# Mutating a nanobody against the ChyA carrier domain

Target, the carrier domain of nonribosomal peptide synthetase ChyA from Penicillium rubens: TPTTQNQRILIQSWAKALGIKSESIMRNDCFFRRGGDSIAAIKMAASLRQQELIISVSDVFKFSTFSDMASVLVKDH

Starting binder, a 115-residue nanobody (VHH): QVQLQESGGGLVQAGGSLRLSCAASGSIVSLAITTWYRQAPGKQREWVATMMPEGELIYASSVEGRFTLSRDNAKNTVYLQMNSLKPEDTAVYYCNLAYNLRSYWGQGTQVTVSS

The predicted pose of the binder on its target:
Amino acid sequence: TPTTQNQRILIQSWAKALGIKSESIMRNDCFFRRGGDSIAAIKMAASLRQQELIISVSDVFKFSTFSDMASVLVKDH
Amino acid sequence: QVQLQESGGGLVQAGGSLRLSCAASGSIVSLAITTWYRQAPGKQREWVATMMPEGELIYASSVEGRFTLSRDNAKNTVYLQMNSLKPEDTAVYYCNLAYNLRSYWGQGTQVTVSS
């Protein structure tokens, strides 16, 4: 359930950062193939932090598929 | 206002090497996230490699072990050394710098790898 909640938050953050519909995001989608760039990554990390989820910009590049990125999110507590 | 100029592209046989340069008009290379992208005709833009301002280097799996990022802060230039080139590396290569939430792009340099 915590993983599922993180995935829901991440879907919304991707949709906002990329300007795409949340229901179009697939598990194996790559952030950068879907139009992401460094600025989108910075903005997404800031948005996730507001939801108390932590990811570095370098991790967005290293774990760029949706499923990989979801697996490295850390709760800020 | 920062201006970027890519250079070093060209025609090379498979297995060969090229070094791309991305020269910035301002002293921002040590402060920016520098990213190389490439785009082949009819395909989506593909991320290739990223250098974080503090020096961390991150590579796409398709190029890891073959491509190497470096920089010369005194010349405000980032380099992409491309070894063991394959025909599938054929693309226009674009340098991007992100600094202070601003994004700067060069015009691109063509890399063509013949089989």

Numbering runs sequentially along each chain, not by an antibody scheme. Every structure and binding effect described here is computed rather than measured.

The target site is mostly helical. It offers hydrophobic surface at Phe32, Ile39, Ile42, Val57 and Phe61, hydroxyls at Ser38 and Ser58, and charges at Arg33, Lys62 and the loop residue Asp37.

In the starting binder, Trp47, Thr50 and Ile58 gather around target Phe61. Binder Met52 lies against target Val57 and Ser58, and binder Glu56 forms a salt bridge with target Lys62. In CDR1, Ile33 meets target Ile42 and Thr35 hydrogen-bonds to target Ser38. In CDR3, Ala98 rests on target Ile39. Each candidate is built on the best design so far, called the working design.

## S103G

With S103G, predicted binding improves on the starting design. This CDR3 position only grazes target Ile39, as either serine or glycine, but binder Thr35 gains contact with target Phe61. Removing the side chain may let the loop settle more comfortably. Gly103 enters the working design.

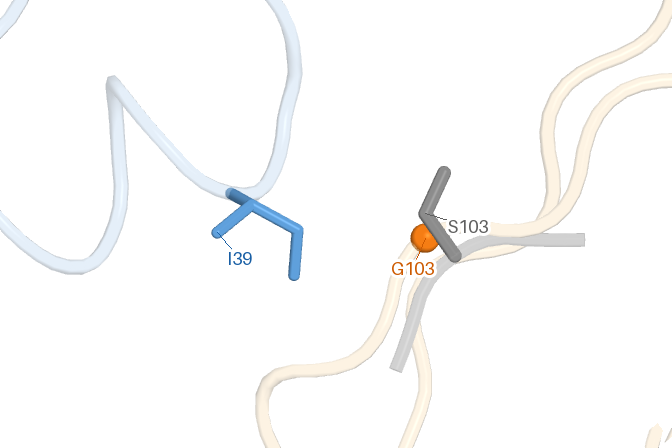
S103G beside target Ile39, with the old side chain in gray, the new residue in orange and the target in blue. The close-ups each come from a single predicted structure, whose polar contacts are dashed; a bond that most other predictions lack is treated as absent in the text.

## T50P/L57I/Y99S

The T50P/L57I/Y99S candidate outperforms the working design in modelled binding. In CDR2, Pro50 keeps threonine's contact with target Phe61, and its nonpolar ring plausibly suits that aromatic neighbor. Binder position 57 has no lasting target contact before or after, while Ser99 in CDR3 now brushes target Ile42.

The surroundings also shift. Binder Ile33 reaches target Val57, and framework Tyr37 trades target Phe32 for contact with target Asp37 and a hydrogen bond to Ser38. Binder Thr35 leaves target Phe61, and binder Arg45 loses its hydrogen bond to the backbone of target Gly36. No mutation can be credited separately, and all three are carried forward.

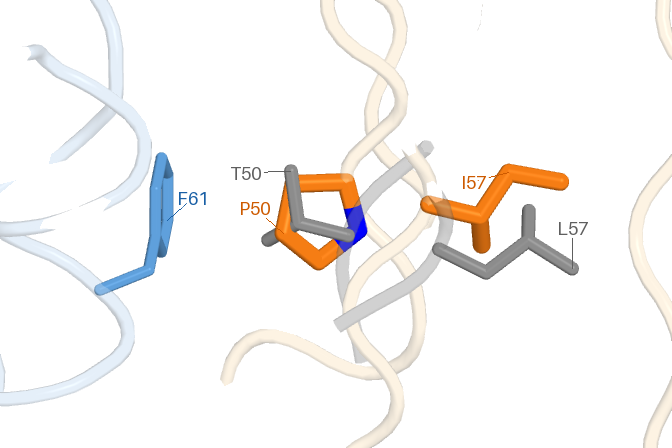
T50P and L57I, shown with target Phe61.

## T35P/I58T/A98M

As a set, T35P/I58T/A98M is expected to bind far less tightly than the working design, and it yields no reliable bound structure. Proline removes the Thr35 hydroxyl available to target Ser38. Threonine shortens binder Ile58 and adds polarity beside target Phe61, while methionine adds bulk where Ala98 fits against target Ser38 and Ile39. Any of these could be responsible, and none is kept.

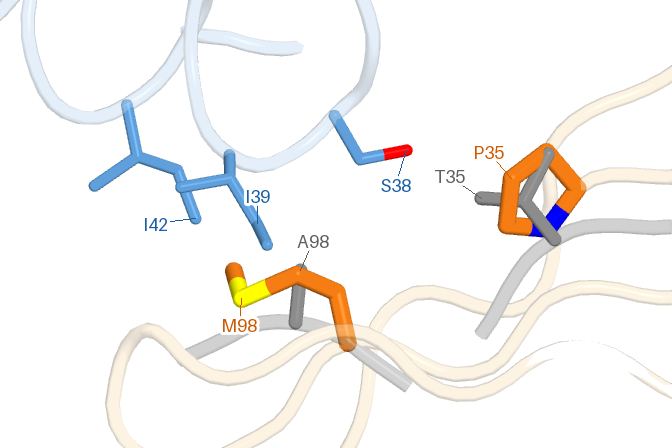
A98M and T35P, shown with target Ser38, Ile39 and Ile42.

## I33V/A98L/R102F/G103N

In the presence of I33V/A98L/R102F/G103N, computed binding appears greatly diminished, and the working design stands. The binder cannot be placed with confidence, so only the old contacts offer clues. Leu98 may crowd target Ser38 and Ile39, and Asn103 restores a side chain where removing one helped. Valine also shortens the reach of binder position 33 toward target Ile42 and Val57, and Phe102 replaces a charge at the edge of target Ile39.

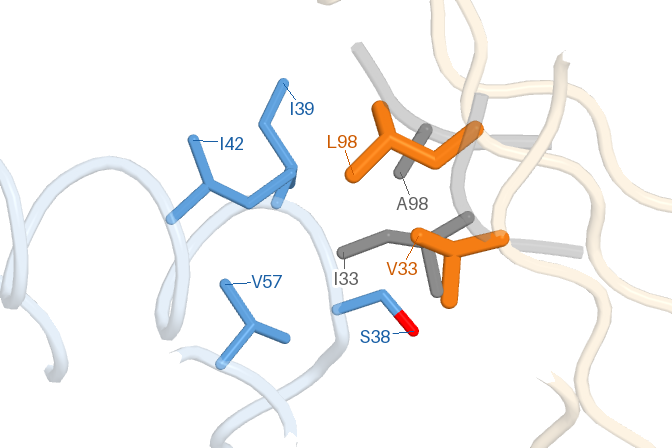
A98L and I33V, shown with target Ser38, Ile39, Ile42 and Val57.

## E56R

For E56R, the prediction is weaker binding than the working design. Glu56 in CDR2 hydrogen-bonds to target Ser58 and pairs with target Lys62. Arginine loses both interactions and sets a positive charge near the lysine. Swapping attraction for repulsion is the likely cost, and Glu56 stays.

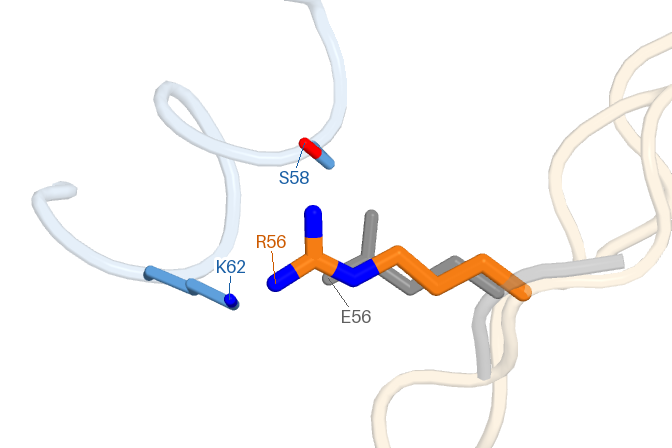
E56R, shown with target Ser58 and Lys62.

## S99V

The S99V candidate's predicted binding parallels that of the working design. Valine, like serine, only skims target Ile42. Binder Leu101 gains contact with that isoleucine, without evident benefit. Position 99 seems peripheral to the interface, and Ser99 is retained.

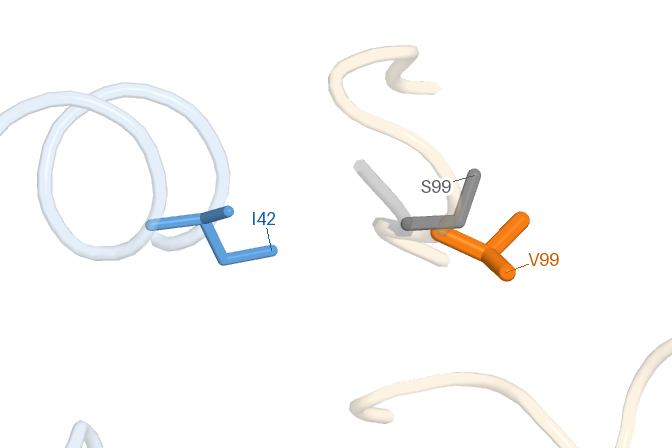
S99V, shown with target Ile42.

## I33R/P50D/S99Y/R102L

Taken together, I33R/P50D/S99Y/R102L is predicted to bind much less tightly than the working design and is dropped. No trustworthy arrangement of the complex emerges. Arg33 brings charge to a binder position facing target Ile42 and Val57, and Asp50 does the same against target Phe61. Burying charges on hydrophobic surface is generally costly, though the accompanying CDR3 mutations may also contribute.

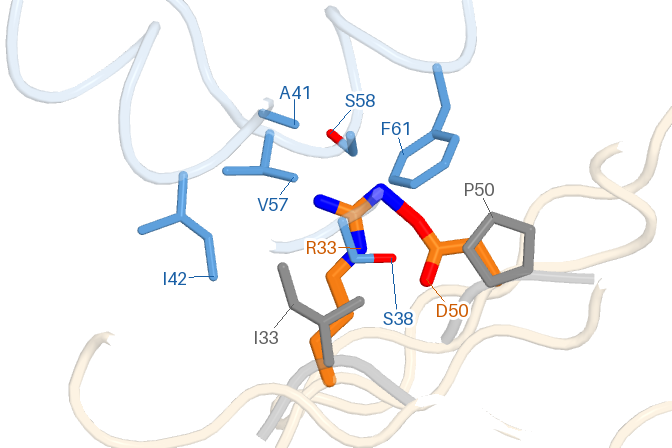
I33R and P50D laid onto the earlier design's pose, near target Ile42, Val57 and Phe61.

## M52Y/I58V/G103K

With M52Y/I58V/G103K, modelled binding appears sharply reduced, and the binder's placement is uncertain. In the working design, flexible Met52 fits across target Val57, Ser58 and Phe61, a surface that a rigid tyrosine ring may not follow. Val58 trims the neighboring CDR2 contact, and Lys103 puts a long, charged chain in place of glycine. Their effects cannot be separated, and the set is discarded.

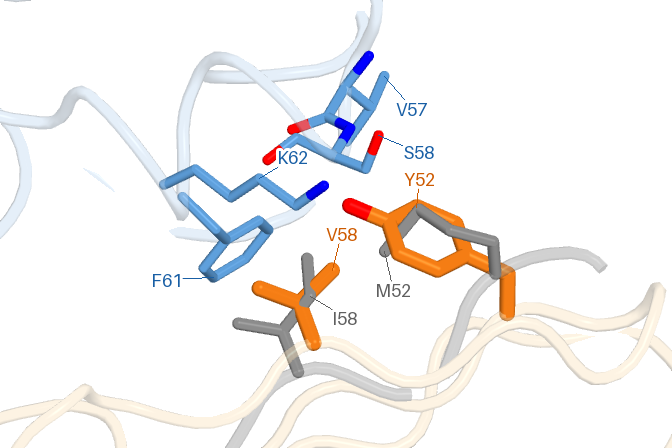
M52Y and I58V, shown with target Val57, Ser58, Phe61 and Lys62.

## P50I/E56Q/S99L

For P50I/E56Q/S99L, the computed call is much weaker binding than the working design. Ile50 still lies against target Phe61, but neutral Gln56 only brushes target Ser58 and Lys62, giving up the hydrogen bond and salt bridge. Leu99 makes no persistent target contact.

Binder Thr35 and Ala98 lose their hold on target Ser38, and binder Met52 leaves target Phe61. A new hydrogen bond from binder Asn96 to target Ser38 and contact between binder Leu101 and target Ile42 evidently do not compensate. Charge loss is probably only part of the cause, since reversing that charge alone cost less. The candidate is set aside.

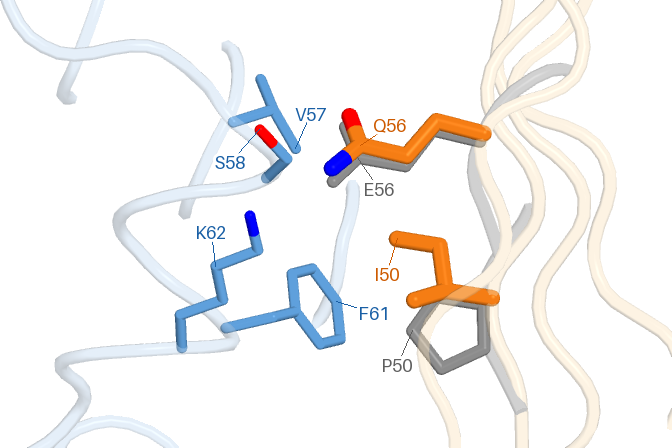
E56Q and P50I, shown with target Val57, Ser58, Phe61 and Lys62.

## G103R

The G103R candidate underperforms the working design by a wide margin in predicted binding. Arginine gains a salt bridge to target Asp37 and lies against target Ile39, while binder Ile33 and Leu101 pick up target Ser38 and Ile39, respectively. However, binder Thr35 loses its hydrogen bond to target Ser38, and binder Tyr37 loses both its Asp37 contact and its bond to the Ser38 backbone. The large side chain seems to disturb a network worth more than the new salt bridge. Gly103 stays.

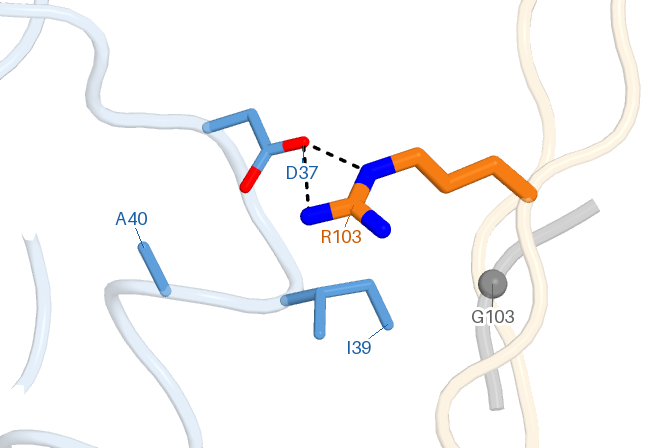
G103R, shown with target Asp37, Ile39 and Ala40.

## I58Y

Taken alone, I58Y is expected to bind far less tightly than the working design. Tyrosine still meets target Ser58 and Lys62 but loses isoleucine's contact with target Phe61. Binder Met52 also leaves target Val57, and binder Glu56 loses its hydrogen bond and salt bridge. The ring is probably too bulky for CDR2 to seat properly, so Ile58 is retained.

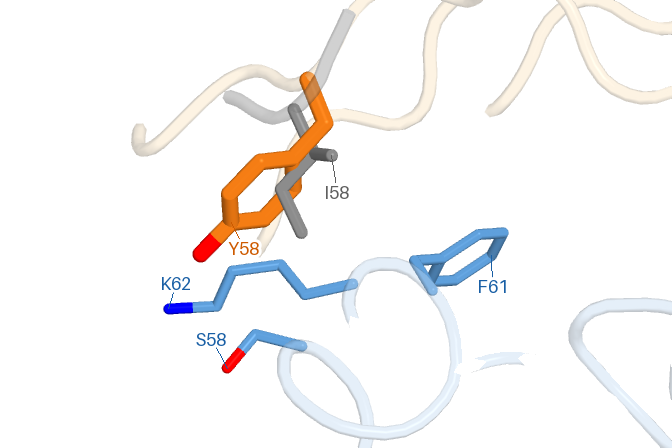
I58Y, shown with target Ser58, Phe61 and Lys62.

## I33V

In the presence of I33V, predicted binding appears essentially unaffected. The shorter CDR1 side chain keeps target Ile42 but no longer reaches target Val57, suggesting that the latter contact adds little. The working design keeps Ile33.

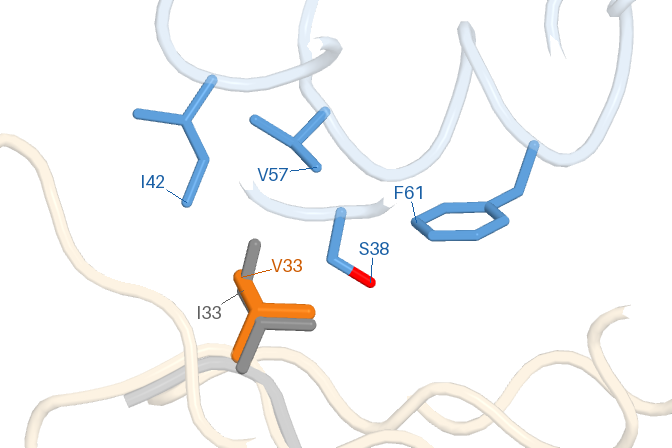
I33V, shown with target Ser38, Ile42, Val57 and Phe61.

## T35Y/I58V/A98V/G103E

With T35Y/I58V/A98V/G103E, computed binding falls far below the working design, and no dependable complex results. Tyr35 and Val98 enlarge small binder residues facing target Ser38. Glu103 may be repelled by target Asp37, and Val58 offers less surface to target Phe61. These explanations remain inferences, and none of the mutations is adopted.

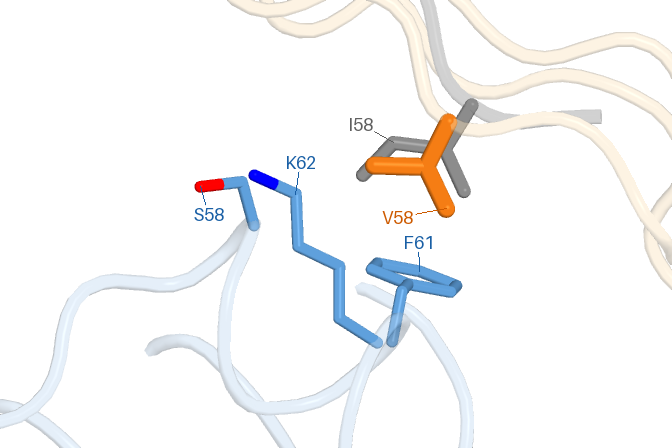
I58V, shown with target Ser58, Phe61 and Lys62.

## V29I/T34I/E54N/R102N

The V29I/T34I/E54N/R102N candidate outperforms the working design in predicted binding. Positions 29 and 34 in CDR1 and 54 in CDR2 have no stable target contact before or after. In CDR3, Asn102 gives up arginine's glancing touch on target Ile39. The contacts do not explain the gain, although an indirect effect on loop shape is possible. All four mutations join the working design.

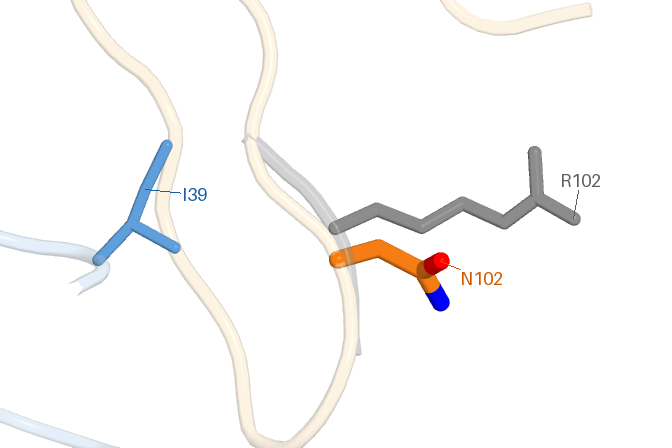
R102N, shown with target Ile39.

## M52L/A98N/S99F

As a group, M52L/A98N/S99F is modelled to bind much less tightly than the working design, with no convincing placement on the target. Branched Leu52 may not reproduce methionine's fit over target Val57, Ser58 and Phe61. Asn98 brings a larger, polar group toward target Ile39, and Phe99 adds bulk near target Ile42. The cause is unresolved, and the working design is unchanged.

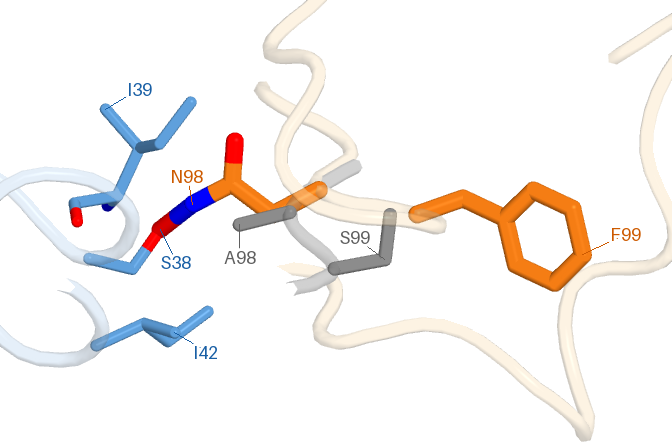
A98N and S99F, shown with target Ser38, Ile39 and Ile42.

## T35L/M52I/N96L

With T35L/M52I/N96L present, predicted binding appears severely diminished, and the bound geometry is unreliable. Leucine's side chain cannot replace the hydrogen bond from binder Thr35 to target Ser38. Leu96 removes another polar group close to that serine, while Ile52 changes the shape presented to target Val57 and Phe61. Lost polarity and poorer fit may both matter. The set is not kept.

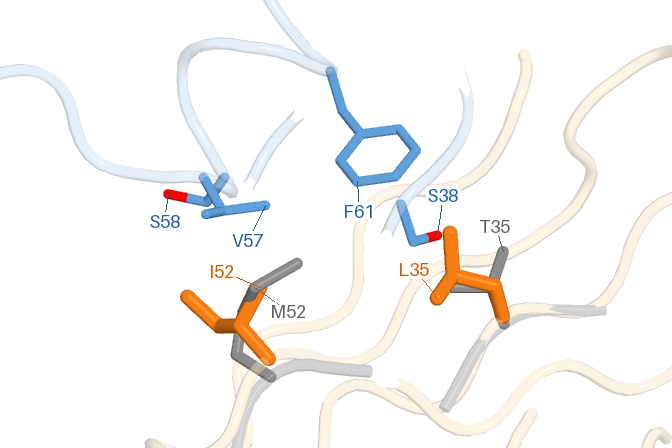
M52I and T35L laid onto the earlier design's pose, with target Ser38, Val57, Ser58 and Phe61.

## I33L/I58M/N96P

For I33L/I58M/N96P, the prediction is far weaker binding than the working design, without a well-defined complex. Leu33 and Met58 remain hydrophobic but alter the shapes facing target Ile42 and Phe61, respectively. Binder Asn96 only grazes target Ser38 and Ile39, yet proline there could distort the backbone at the base of CDR3. No single cause is isolated, and the candidate is dropped.

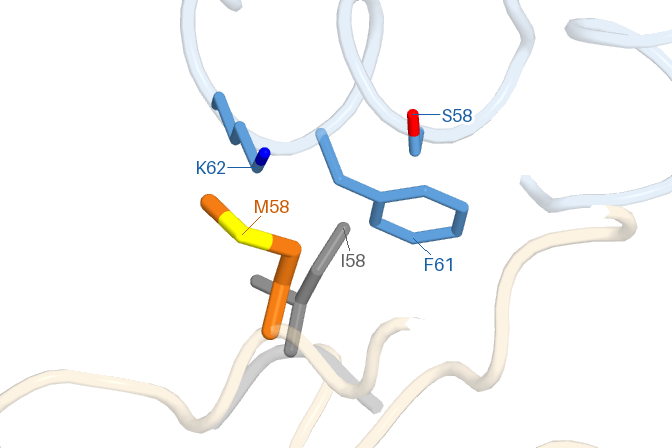
I58M laid onto the earlier design's pose, with target Ser58, Phe61 and Lys62.

## I33V on the updated working design

The I33V candidate's modelled binding parallels that of the working design, which now includes V29I/T34I/E54N/R102N. Isoleucine's packing against target Ile42 and Val57 gives way to light touches on these residues and target Ser38. Binder position 33 again seems to tolerate a slightly smaller hydrophobic residue. Ile33 is retained.

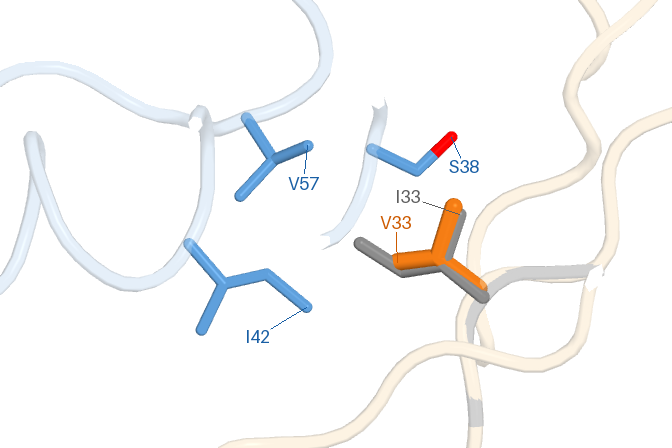
I33V, shown with target Ser38, Ile42 and Val57.

## The final design and what the target favors

The best design overall carries V29I/T34I/T50P/E54N/L57I/Y99S/R102N/S103G. It is predicted to bind far better than the starting nanobody, and its interface is modelled with confidence.

Final sequence: QVQLQESGGGLVQAGGSLRLSCAASGSIISLAIITWYRQAPGKQREWVAPMMPNGEIIYASSVEGRFTLSRDNAKNTVYLQMNSLKPEDTAVYYCNLASNLNGYWGQGTQVTVSS

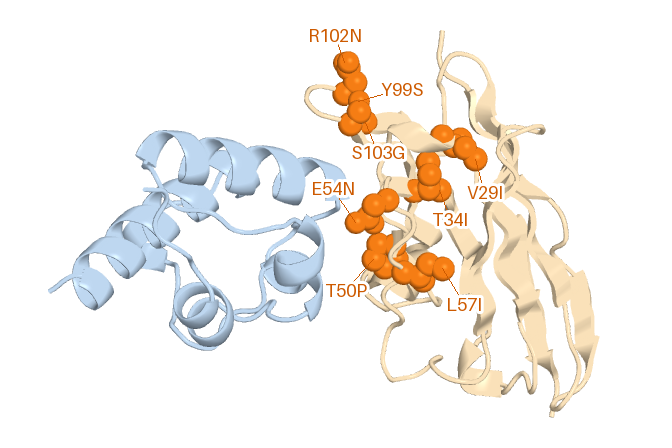
The whole final complex, with the target in pale blue, the binder in pale orange and side chains that differ from the start as orange spheres.

The predictions favor a closely fitted hydrophobic cluster around target Phe61, made of binder Trp47, Pro50, Met52 and Ile58. Beside it, they favor an acidic residue at binder position 56, where glutamate engages target Ser58 and Lys62. Either isoleucine or valine serves at binder position 33, opposite target Ile42.

Around target Asp37, Ser38 and Ile39, they favor hydrogen bonding from binder Thr35 and Tyr37, with glycine at position 103. A small residue at binder position 98 also seems preferable, although Ala98, like Thr35 and Met52, is only ever replaced alongside other mutations. The framework contributes as well, with Trp105 against target Asp37, Trp47 against target Phe32, and Gln44 hydrogen-bonded to the backbone of target Arg33.

The clearest things to avoid in the binder are arginine at 56 or 103 and tyrosine at 58. Combined mutations also suggest avoiding charge at 33 and 50 and extra bulk at 35 and 98. Overall, the predictions favor preserving the fit around target Phe61 and the polar interactions with target Ser38 and Lys62 over adding contacts that displace them.